# Designing a minibinder against a bacterial YjbQ family protein

The target, a YjbQ family protein: MIFLRNYFLNTTPEVDVLSVIHEVTRTIRESAASEGLVTISVPAPGGALAILEPLPDIIAKFKEAIRIFPGENEQTKNRRKEEVLVGPRVVAAILGKSLSIPFKDGRLLLAPREEPVLVDLERKGLRREFYVQVVGADMRQQGRVPQQMARR

The starting 90-residue minibinder: NWFRDYYGDDLEAYKSYLGQAFERYARVRRAAENGQLEQARESLEEVLEMLGEIRDFVRENLSEEEIREAARRYYGDEEELLEEFLELLQ

A model of the two together, with the target as the first chain:
Amino acid sequence: MIFLRNYFLNTTPEVDVLSVIHEVTRTIRESAASEGLVTISVPAPGGALAILEPLPDIIAKFKEAIRIFPGENEQTKNRRKEEVLVGPRVVAAILGKSLSIPFKDGRLLLAPREEPVLVDLERKGLRREFYVQVVGADMRQQGRVPQQMARR
Amino acid sequence: NWFRDYYGDDLEAYKSYLGQAFERYARVRRAAENGQLEQARESLEEVLEMLGEIRDFVRENLSEEEIREAARRYYGDEEELLEEFLELLQ
């Protein structure tokens, strides 16, 4: 089965990093899937996703590392002839704009305390939309082996 | 409760989640100050849900000083805002 939800987070005018573990685990629970893949996607330009342990020092160093990418302040024009930043789009492409994470029994198969985080590189306090999609098995609704085989 | 099922009694996970909740609460205040009242209300509902998931464990296992320290992990400089947030936690 496939189960999709969208969510929104308010980001700050700086490079921003927010854990989305709350939304991911909520979506898995609502899907009733016992195992499968969860995919997270942030479609708008300048948004990306990563997996990290959200310790304050790790987040601070992560933000520092992504600010040193070349072209951070360079501008170009989009399809509507508006000036847009090149750097946020390049960094988002490098980080990746989606994640797929296997899960089992409601637990993401990640290192202990690692969490998916949304990264906003546009440096404008934004209402960022992201999608969480589960592809998995709902054992309550799936066909089963004959009960005789399960009992014996 | 999913949080308890997921993290068990991992105290650092509770402290991290409490800090994440306060950081989100600070964004509720920012959204409201910018006149984005619907967005602020939506964000507050999420914060309240997060707090409801951890409230009992946090109150049973953390001192008031530890709660304040954990809440400030990611956003630490506004004492009045922290006091408002801690009222939601109780």
């Amino acid at each position: 089965m496939i189960f999709l939800r969208n969510y929104f987070l308010n980001t700050t005018p700086e490079v921003d990093v927010l854990s989305v573990i709350h939304e991911v685990t909520r979506t898995i629970r609502e899907s009733a899937a016992s195992e499968g893949l969860v995919t997270i996607s942030v479609p708008a330009p300048g948004g990306a996703l990563a997996i990290l342990e959200p310790l304050p020092d790790i987040i601070a160093k992560f933000k520092e590392a992504i600010r040193i990418f070349p072209g951070e302040n360079e501008q170009t024009k989009n399809r509507r002839k508006e000036e847009v930043l090149v750097g946020p789009r390049v960094v988002a492409a490098i980080l990746g704009k989606s994640l797929s994470i296997p899960f089992k029994d409601g637990r993401l198969l990640l290192a202990p305390r690692e969490e998916p985080v949304l990264v906003d590189l546009e440096r404008k306090g934004l209402r960022r939309e992201f999608y969480v999609q589960v592809v998995g098995a709902d054992m309550r609704q799936q066909g089963r082996v004959p009960q005789q085989m399960a009992r014996r | 409760n999913w949080f308890r099922d997921y993290y068990g009694d991992d105290l650092e996970a509770y402290k991290s989640y409490l800090g994440q909740a306060f950081e989100r609460y600070a964004r509720v205040r920012r959204a409201a100050e910018n006149g984005q009242l619907e967005q602020a209300r939506e964000s507050l509902e999420e914060v309240l849900e997060m707090l409801g998931e951890i409230r009992d464990f946090v109150r049973e296992n953390l001192s008031e000083e530890e709660i304040r320290e954990a809440a400030r992990r990611y956003y630490g400089d506004e004492e009045e805002l922290l006091e408002e947030f801690l009222e939601l936690l109780q």

The site centers on a target helix bearing I21, H22, E23, T25, R26 and R29. Around it lie strand residues N10, D16, L18, E115 and R127, loop residues 105–108 and R113, and a patch at P54 and P56.

Every structure and outcome here comes from computation, with no affinity measured. Each step edits the reference, the best design so far. Edits always refer to the binder and come in groups, so individual effects can only be inferred.

## The target helix and its flanks

Problem 1. How does Y17L+R30L in helix 2, plus E49W in helix 3, compare with the start?

Solution. It scores far below. Y17 hydrogen-bonds to target H22, and E49 forms a salt bridge with target R26. None of the hydrophobic replacements keeps a steady contact, and the binder shifts, suggesting that this face needs polar partners.

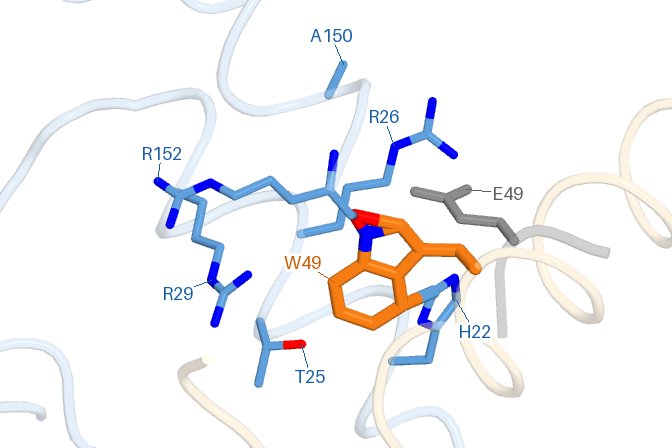
E49W near target H22, R26 and R29, with the old side chain gray, the new one orange and target residues blue. In every panel, a dashed line is a polar contact in that particular model; some don't hold up in repeat predictions, and the text doesn't count them.

Problem 2. What does E12Y+Q20S do in helix 2?

Solution. The pair is predicted to be very damaging. Y12 rests against target R113 as E12 did, but serine seems too short to replace the Q20 hydrogen bond to target E115. Binder Y7 also loses its bond to E115.

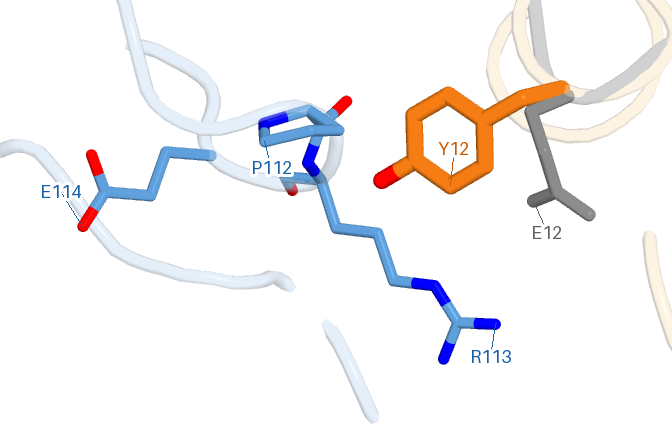
E12Y beside target R113 and E114, with the old binder laid onto the new pose.

Problem 3. What if tryptophan leaves helix 1 and enters helix 2, through W2I+R30W?

Solution. Predicted binding is much weaker. W2 lies against target T25 and R29, while R30 only grazes the target. The variant cannot be placed reliably, so contacts cannot explain the drop.

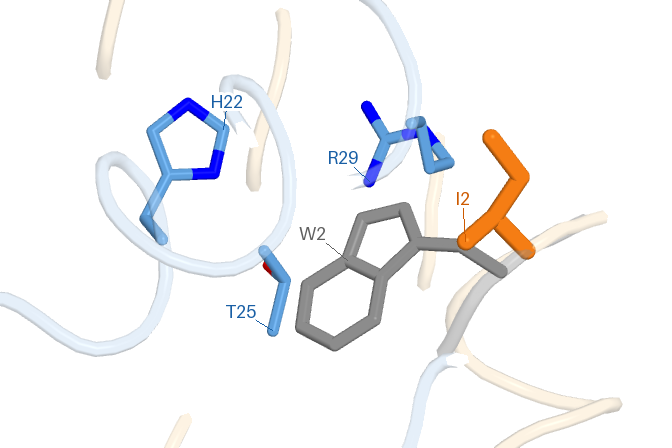
W2I near target T25 and R29, with the variant laid onto the earlier pose.

Problem 4. How does E12M+R24S+S43V fare across helices 2 and 3?

Solution. It falls far below the reference, and its placement is uncertain. R24 bonds to the backbone of target S19 and pairs with target E23, while S43 hydrogen-bonds to target N10. Removing the charge and the hydroxyl may both be costly.

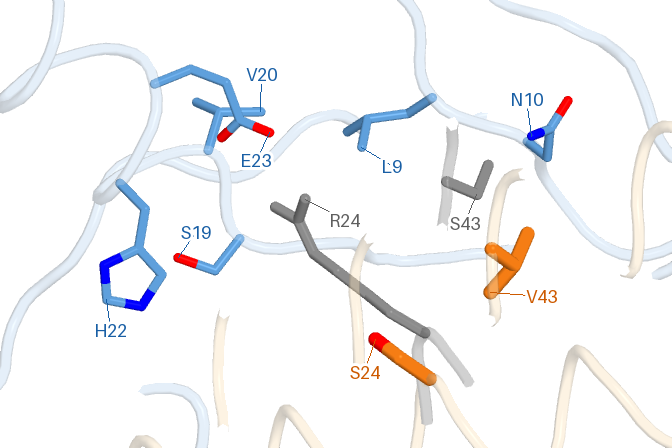
R24S and S43V near target N10, S19 and E23.

## The N10 strand and nearby charges

Problem 5. What follows from the conservative edits Y7F+D10E+R27K, in helix 1, the next loop and helix 2?

Solution. They are predicted to be highly damaging. E10 and K27 preserve the salt bridges to target R113 and D16. However, F7 cannot hydrogen-bond to target E115, and K27 loses arginine's bond to the backbone of target N10. Charge alone appears insufficient.

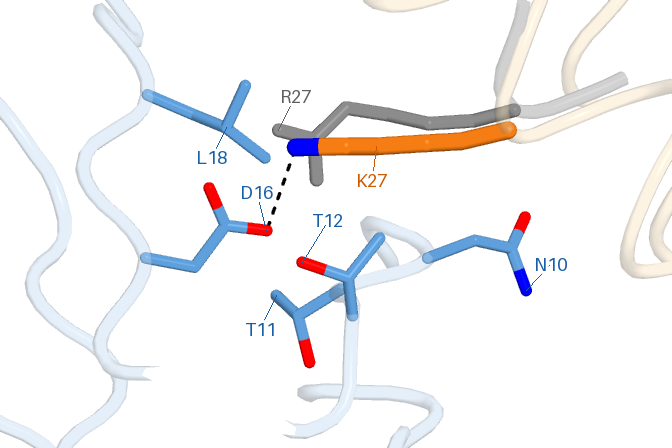
R27K among target N10, T12, D16 and L18.

Problem 6. Where does Y17F+R27Y+E49R, in helices 2 and 3, land?

Solution. It scores far below the reference. F17 still touches target H22 but lacks the hydrogen-bonding hydroxyl. Y27 gives up target D16 and only brushes N10, while R49 probably repels target R26.

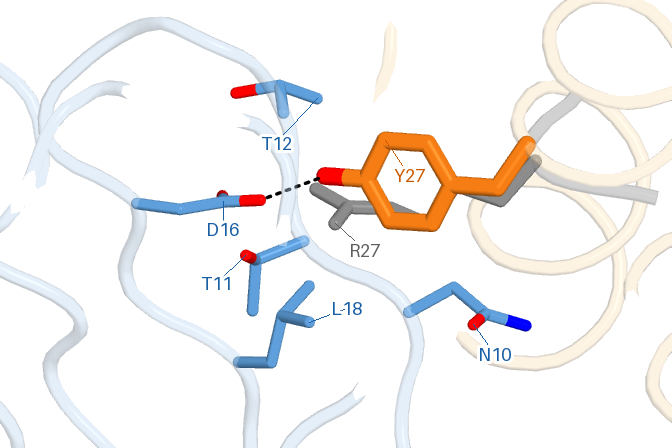
R27Y near target N10, D16 and L18.

Problem 7. What happens with W2I+E12R+R24K in helices 1 and 2?

Solution. The variant is predicted to bind much more weakly, and no dependable pose emerges. R12 might repel target R113, and K24 might not reproduce arginine's hold on target S19 and E23, but both ideas are conjecture.

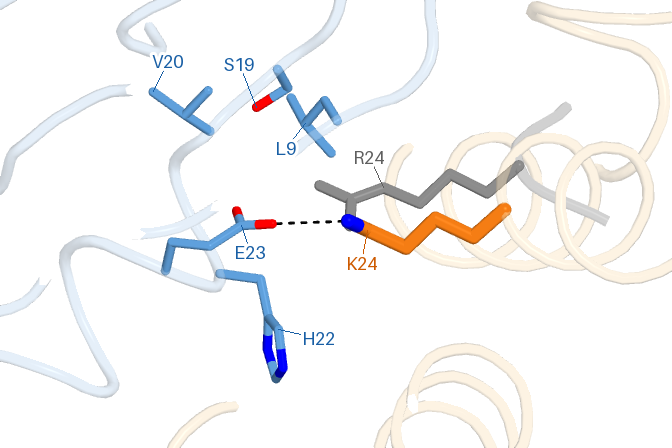
R24K near target S19 and E23.

## The G106–L108 loop and neighboring helix

Problem 8. What is the effect of Y6Q in helix 1 with E42K in helix 3?

Solution. Y6Q+E42K scores above the start and becomes the reference. Q6 leaves target T25 and G106 but fits against R107 and L108, still bonding to the L108 backbone. K42 loses the salt bridge to target R127, and binder Y7 again loses E115. Meanwhile, binder Y17 reaches target I21, and binder E49 pairs with target R29. The gain may reflect this resettling.

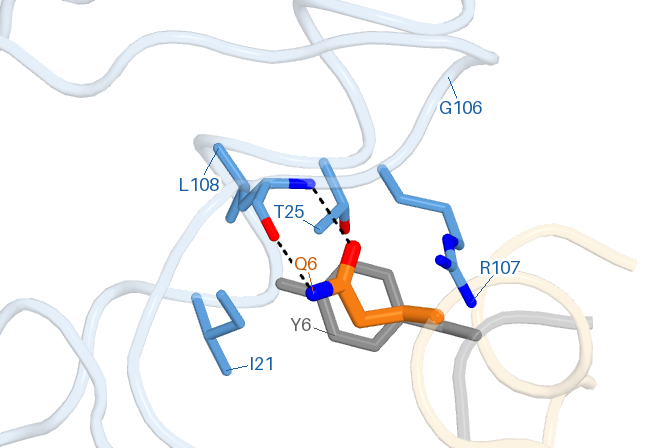
Y6Q beside target T25, G106, R107 and L108.

Problem 9. How does W2Y+Q20E+R73Y, spanning helices 1 and 2 and a later loop, compare?

Solution. It is predicted to be strongly damaging. Y2 trades target T25 for I28, and Y73 adds target L55 to its P56 contact. The likelier culprit is E20, which replaces a hydrogen bond to target E115 with a like charge.

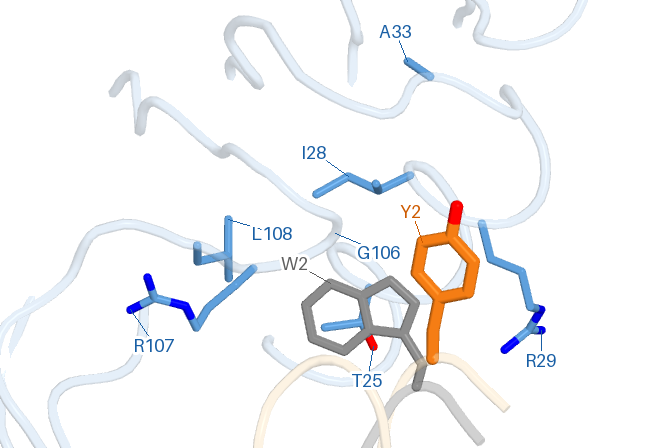
W2Y near target T25, I28 and R29.

Problem 10. What about W2Q+D5R in helix 1, with E46I in helix 3?

Solution. This set is predicted to bind more tightly and is carried forward, joining Y6Q+E42K. Q2 keeps target T25 and adds a hydrogen bond to the G106 backbone. Where D5 merely grazed target R107, R5 lies along G106 and R107 and bonds to R107 through its backbone. I46 surrenders polar bonds to target H22 and R26 but still packs against H22, which now hydrogen-bonds to binder E49 and E53. The closer fit along the loop plausibly helps.

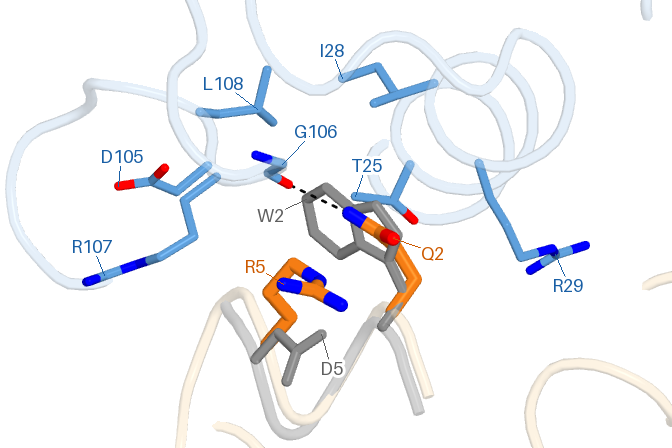
W2Q and D5R beside target T25, G106 and R107.

Problem 11. How does the new reference respond to Q6E+S43D+I46A in helices 1 and 3?

Solution. The variant scores far below it, without a trustworthy pose. Glutamate lacks the amide hydrogens with which Q6 probably bonds to the target L108 backbone. D43 adds charge beside target N10, and A46 offers target H22 less surface. Any could contribute.

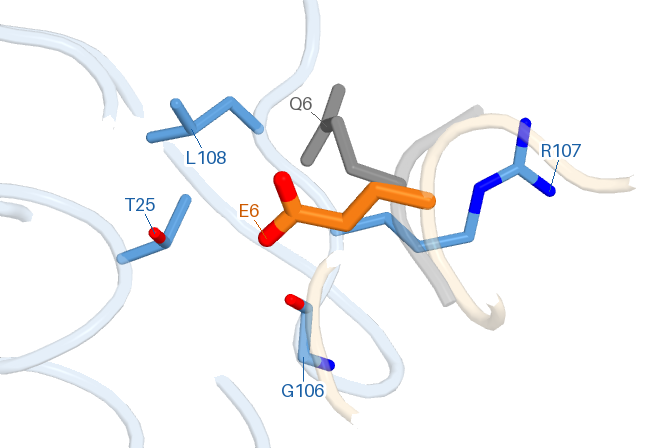
Q6E near target R107 and L108, with the variant laid onto the earlier pose.

## Around H22 and the site's edges

Problem 12. What does Y7W+Y17I+E49L, one edit per helix, produce?

Solution. Predicted binding weakens greatly, and the binder's position is unresolved. W7 adds bulk where Y7 touches target I21. I17 and L49 cannot supply the side-chain hydrogen bonds to target H22, nor can L49 pair with R26, which may explain the loss.

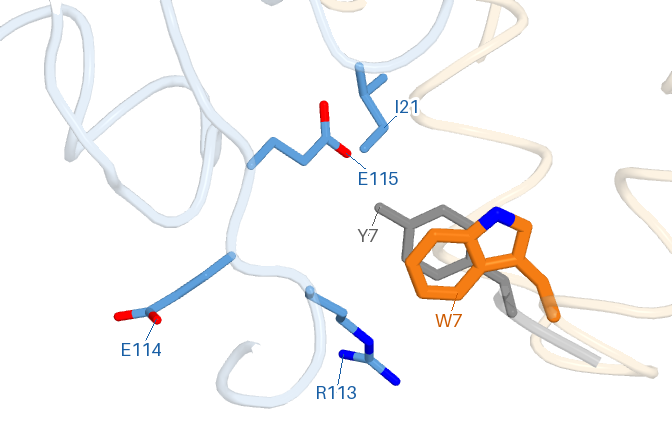
Y7W near target I21 and E115, with the variant laid onto the earlier pose.

Problem 13. How does R5A+E12Q+S16L fare in helices 1 and 2?

Solution. It scores below the reference. A5 retains the backbone bond to target R107 but loses the packing along that loop. Q12 still touches target R113, now without a complementary charge. New L16 contacts with target P54 and L55 apparently do not compensate.

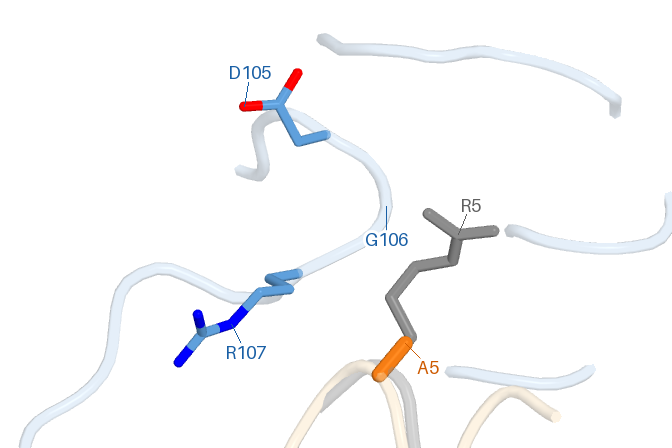
R5A beside target D105, G106 and R107.

Problem 14. What comes of Q2Y+E23P+E49R, spread over all three helices?

Solution. Binding is predicted to be weaker, in a different pose. Y2 leaves target T25 and G106 for F8, and R49 leaves target H22 and R26. P23 makes no lasting contact and may distort helix 2.

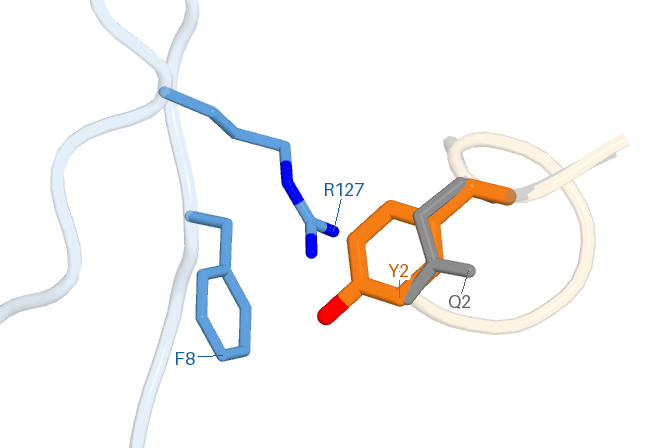
Q2Y near target F8 and R127, with the old binder laid onto the new pose.

## The D16 strand and the arginine-bearing loops

Problem 15. What does R27E+R30M do in helix 2?

Solution. It is predicted to be severely damaging, leaving no reliable model of the complex. R30 only skims target T12, whereas R27 engages target N10, D16 and L18. Reversing the charge opposite D16 is the more plausible cause.

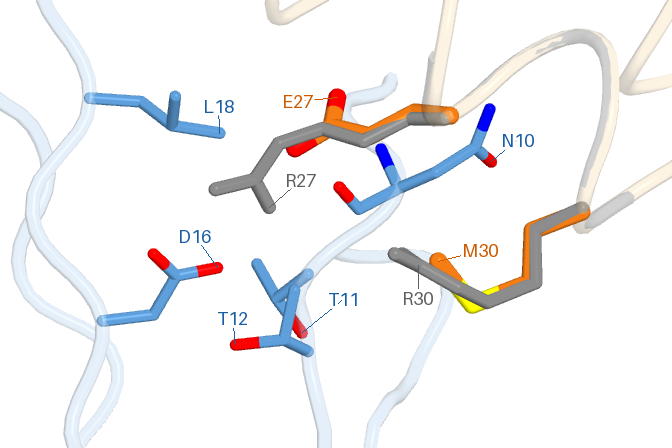
R27E and R30M near target N10, T12 and D16, with the variant laid onto the earlier pose.

Problem 16. How does R5F+R27V, in helices 1 and 2, compare?

Solution. It scores far below the reference. F5 keeps arginine's loop contacts and adds target D105. V27 merely touches target N10, losing its backbone bond along with D16 and L18, so suspicion again falls on position 27.

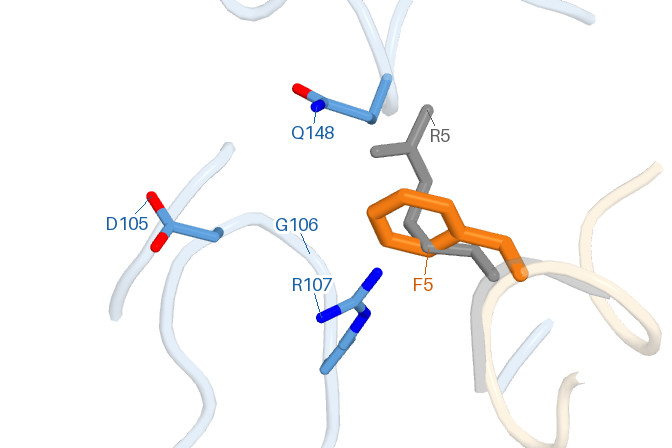
R5F against target D105, G106 and R107.

Problem 17. What happens with R5P+D10E+E12V, running from helix 1 into helix 2?

Solution. Much weaker binding is predicted. P5 keeps only its backbone bond to target R107, E10 loses the salt bridge to target R113, and V12 hardly reaches R113. Binder Q2 also lets go of target T25 and G106 as helix 1 forms other contacts, suggesting that proline disturbs it.

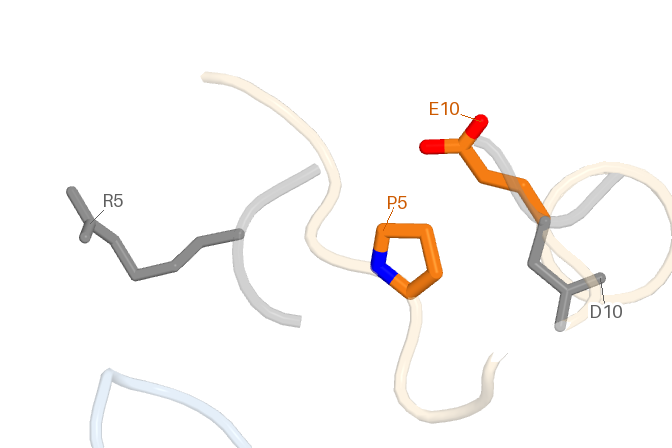
R5P and D10E, with the old binder laid onto the new pose and no target residue close enough to draw.

## The whole interface

The best design comes from step 10 and carries W2Q+D5R+Y6Q+E42K+E46I. It scores far above the start, with a confidently predicted interface.

Its sequence: NQFRRQYGDDLEAYKSYLGQAFERYARVRRAAENGQLEQARKSLEIVLEMLGEIRDFVRENLSEEEIREAARRYYGDEEELLEEFLELLQ

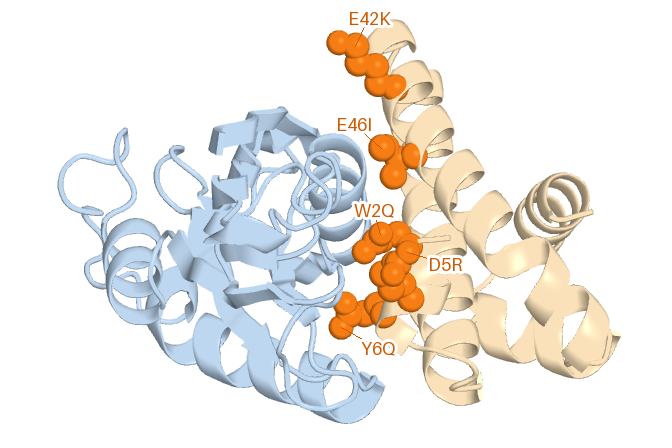
The final complex, with the target pale blue, the binder pale orange and side chains changed from the start as orange spheres.

## What this target wants

The predictions favor long polar side chains along the target's G106–L108 loop: binder Q2 and Q6 for hydrogen bonds to its backbone, and R5 for packing. At target H22, they favor hydrogen bonds from binder Y17, E49 and E53, with hydrophobic support from I46 and M50.

They also favor matched charges: binder R27 opposite target D16, R24 opposite E23, E49 opposite R26, and D10 and E12 near R113. Arginine seems especially suited to binder positions 24 and 27, where it also bonds to the target backbone. Neutral binder Q20 and S43 suit target E115 and N10, while binder Y7 covers target I21, and R73 and Y74 cover target P56.

Although no edit was tested alone, the predictions argue against like charges at binder positions 20, 27 and 49, side chains unable to hydrogen-bond at 17 and 49, any of the tested replacements for R27, and proline in the contacting helices.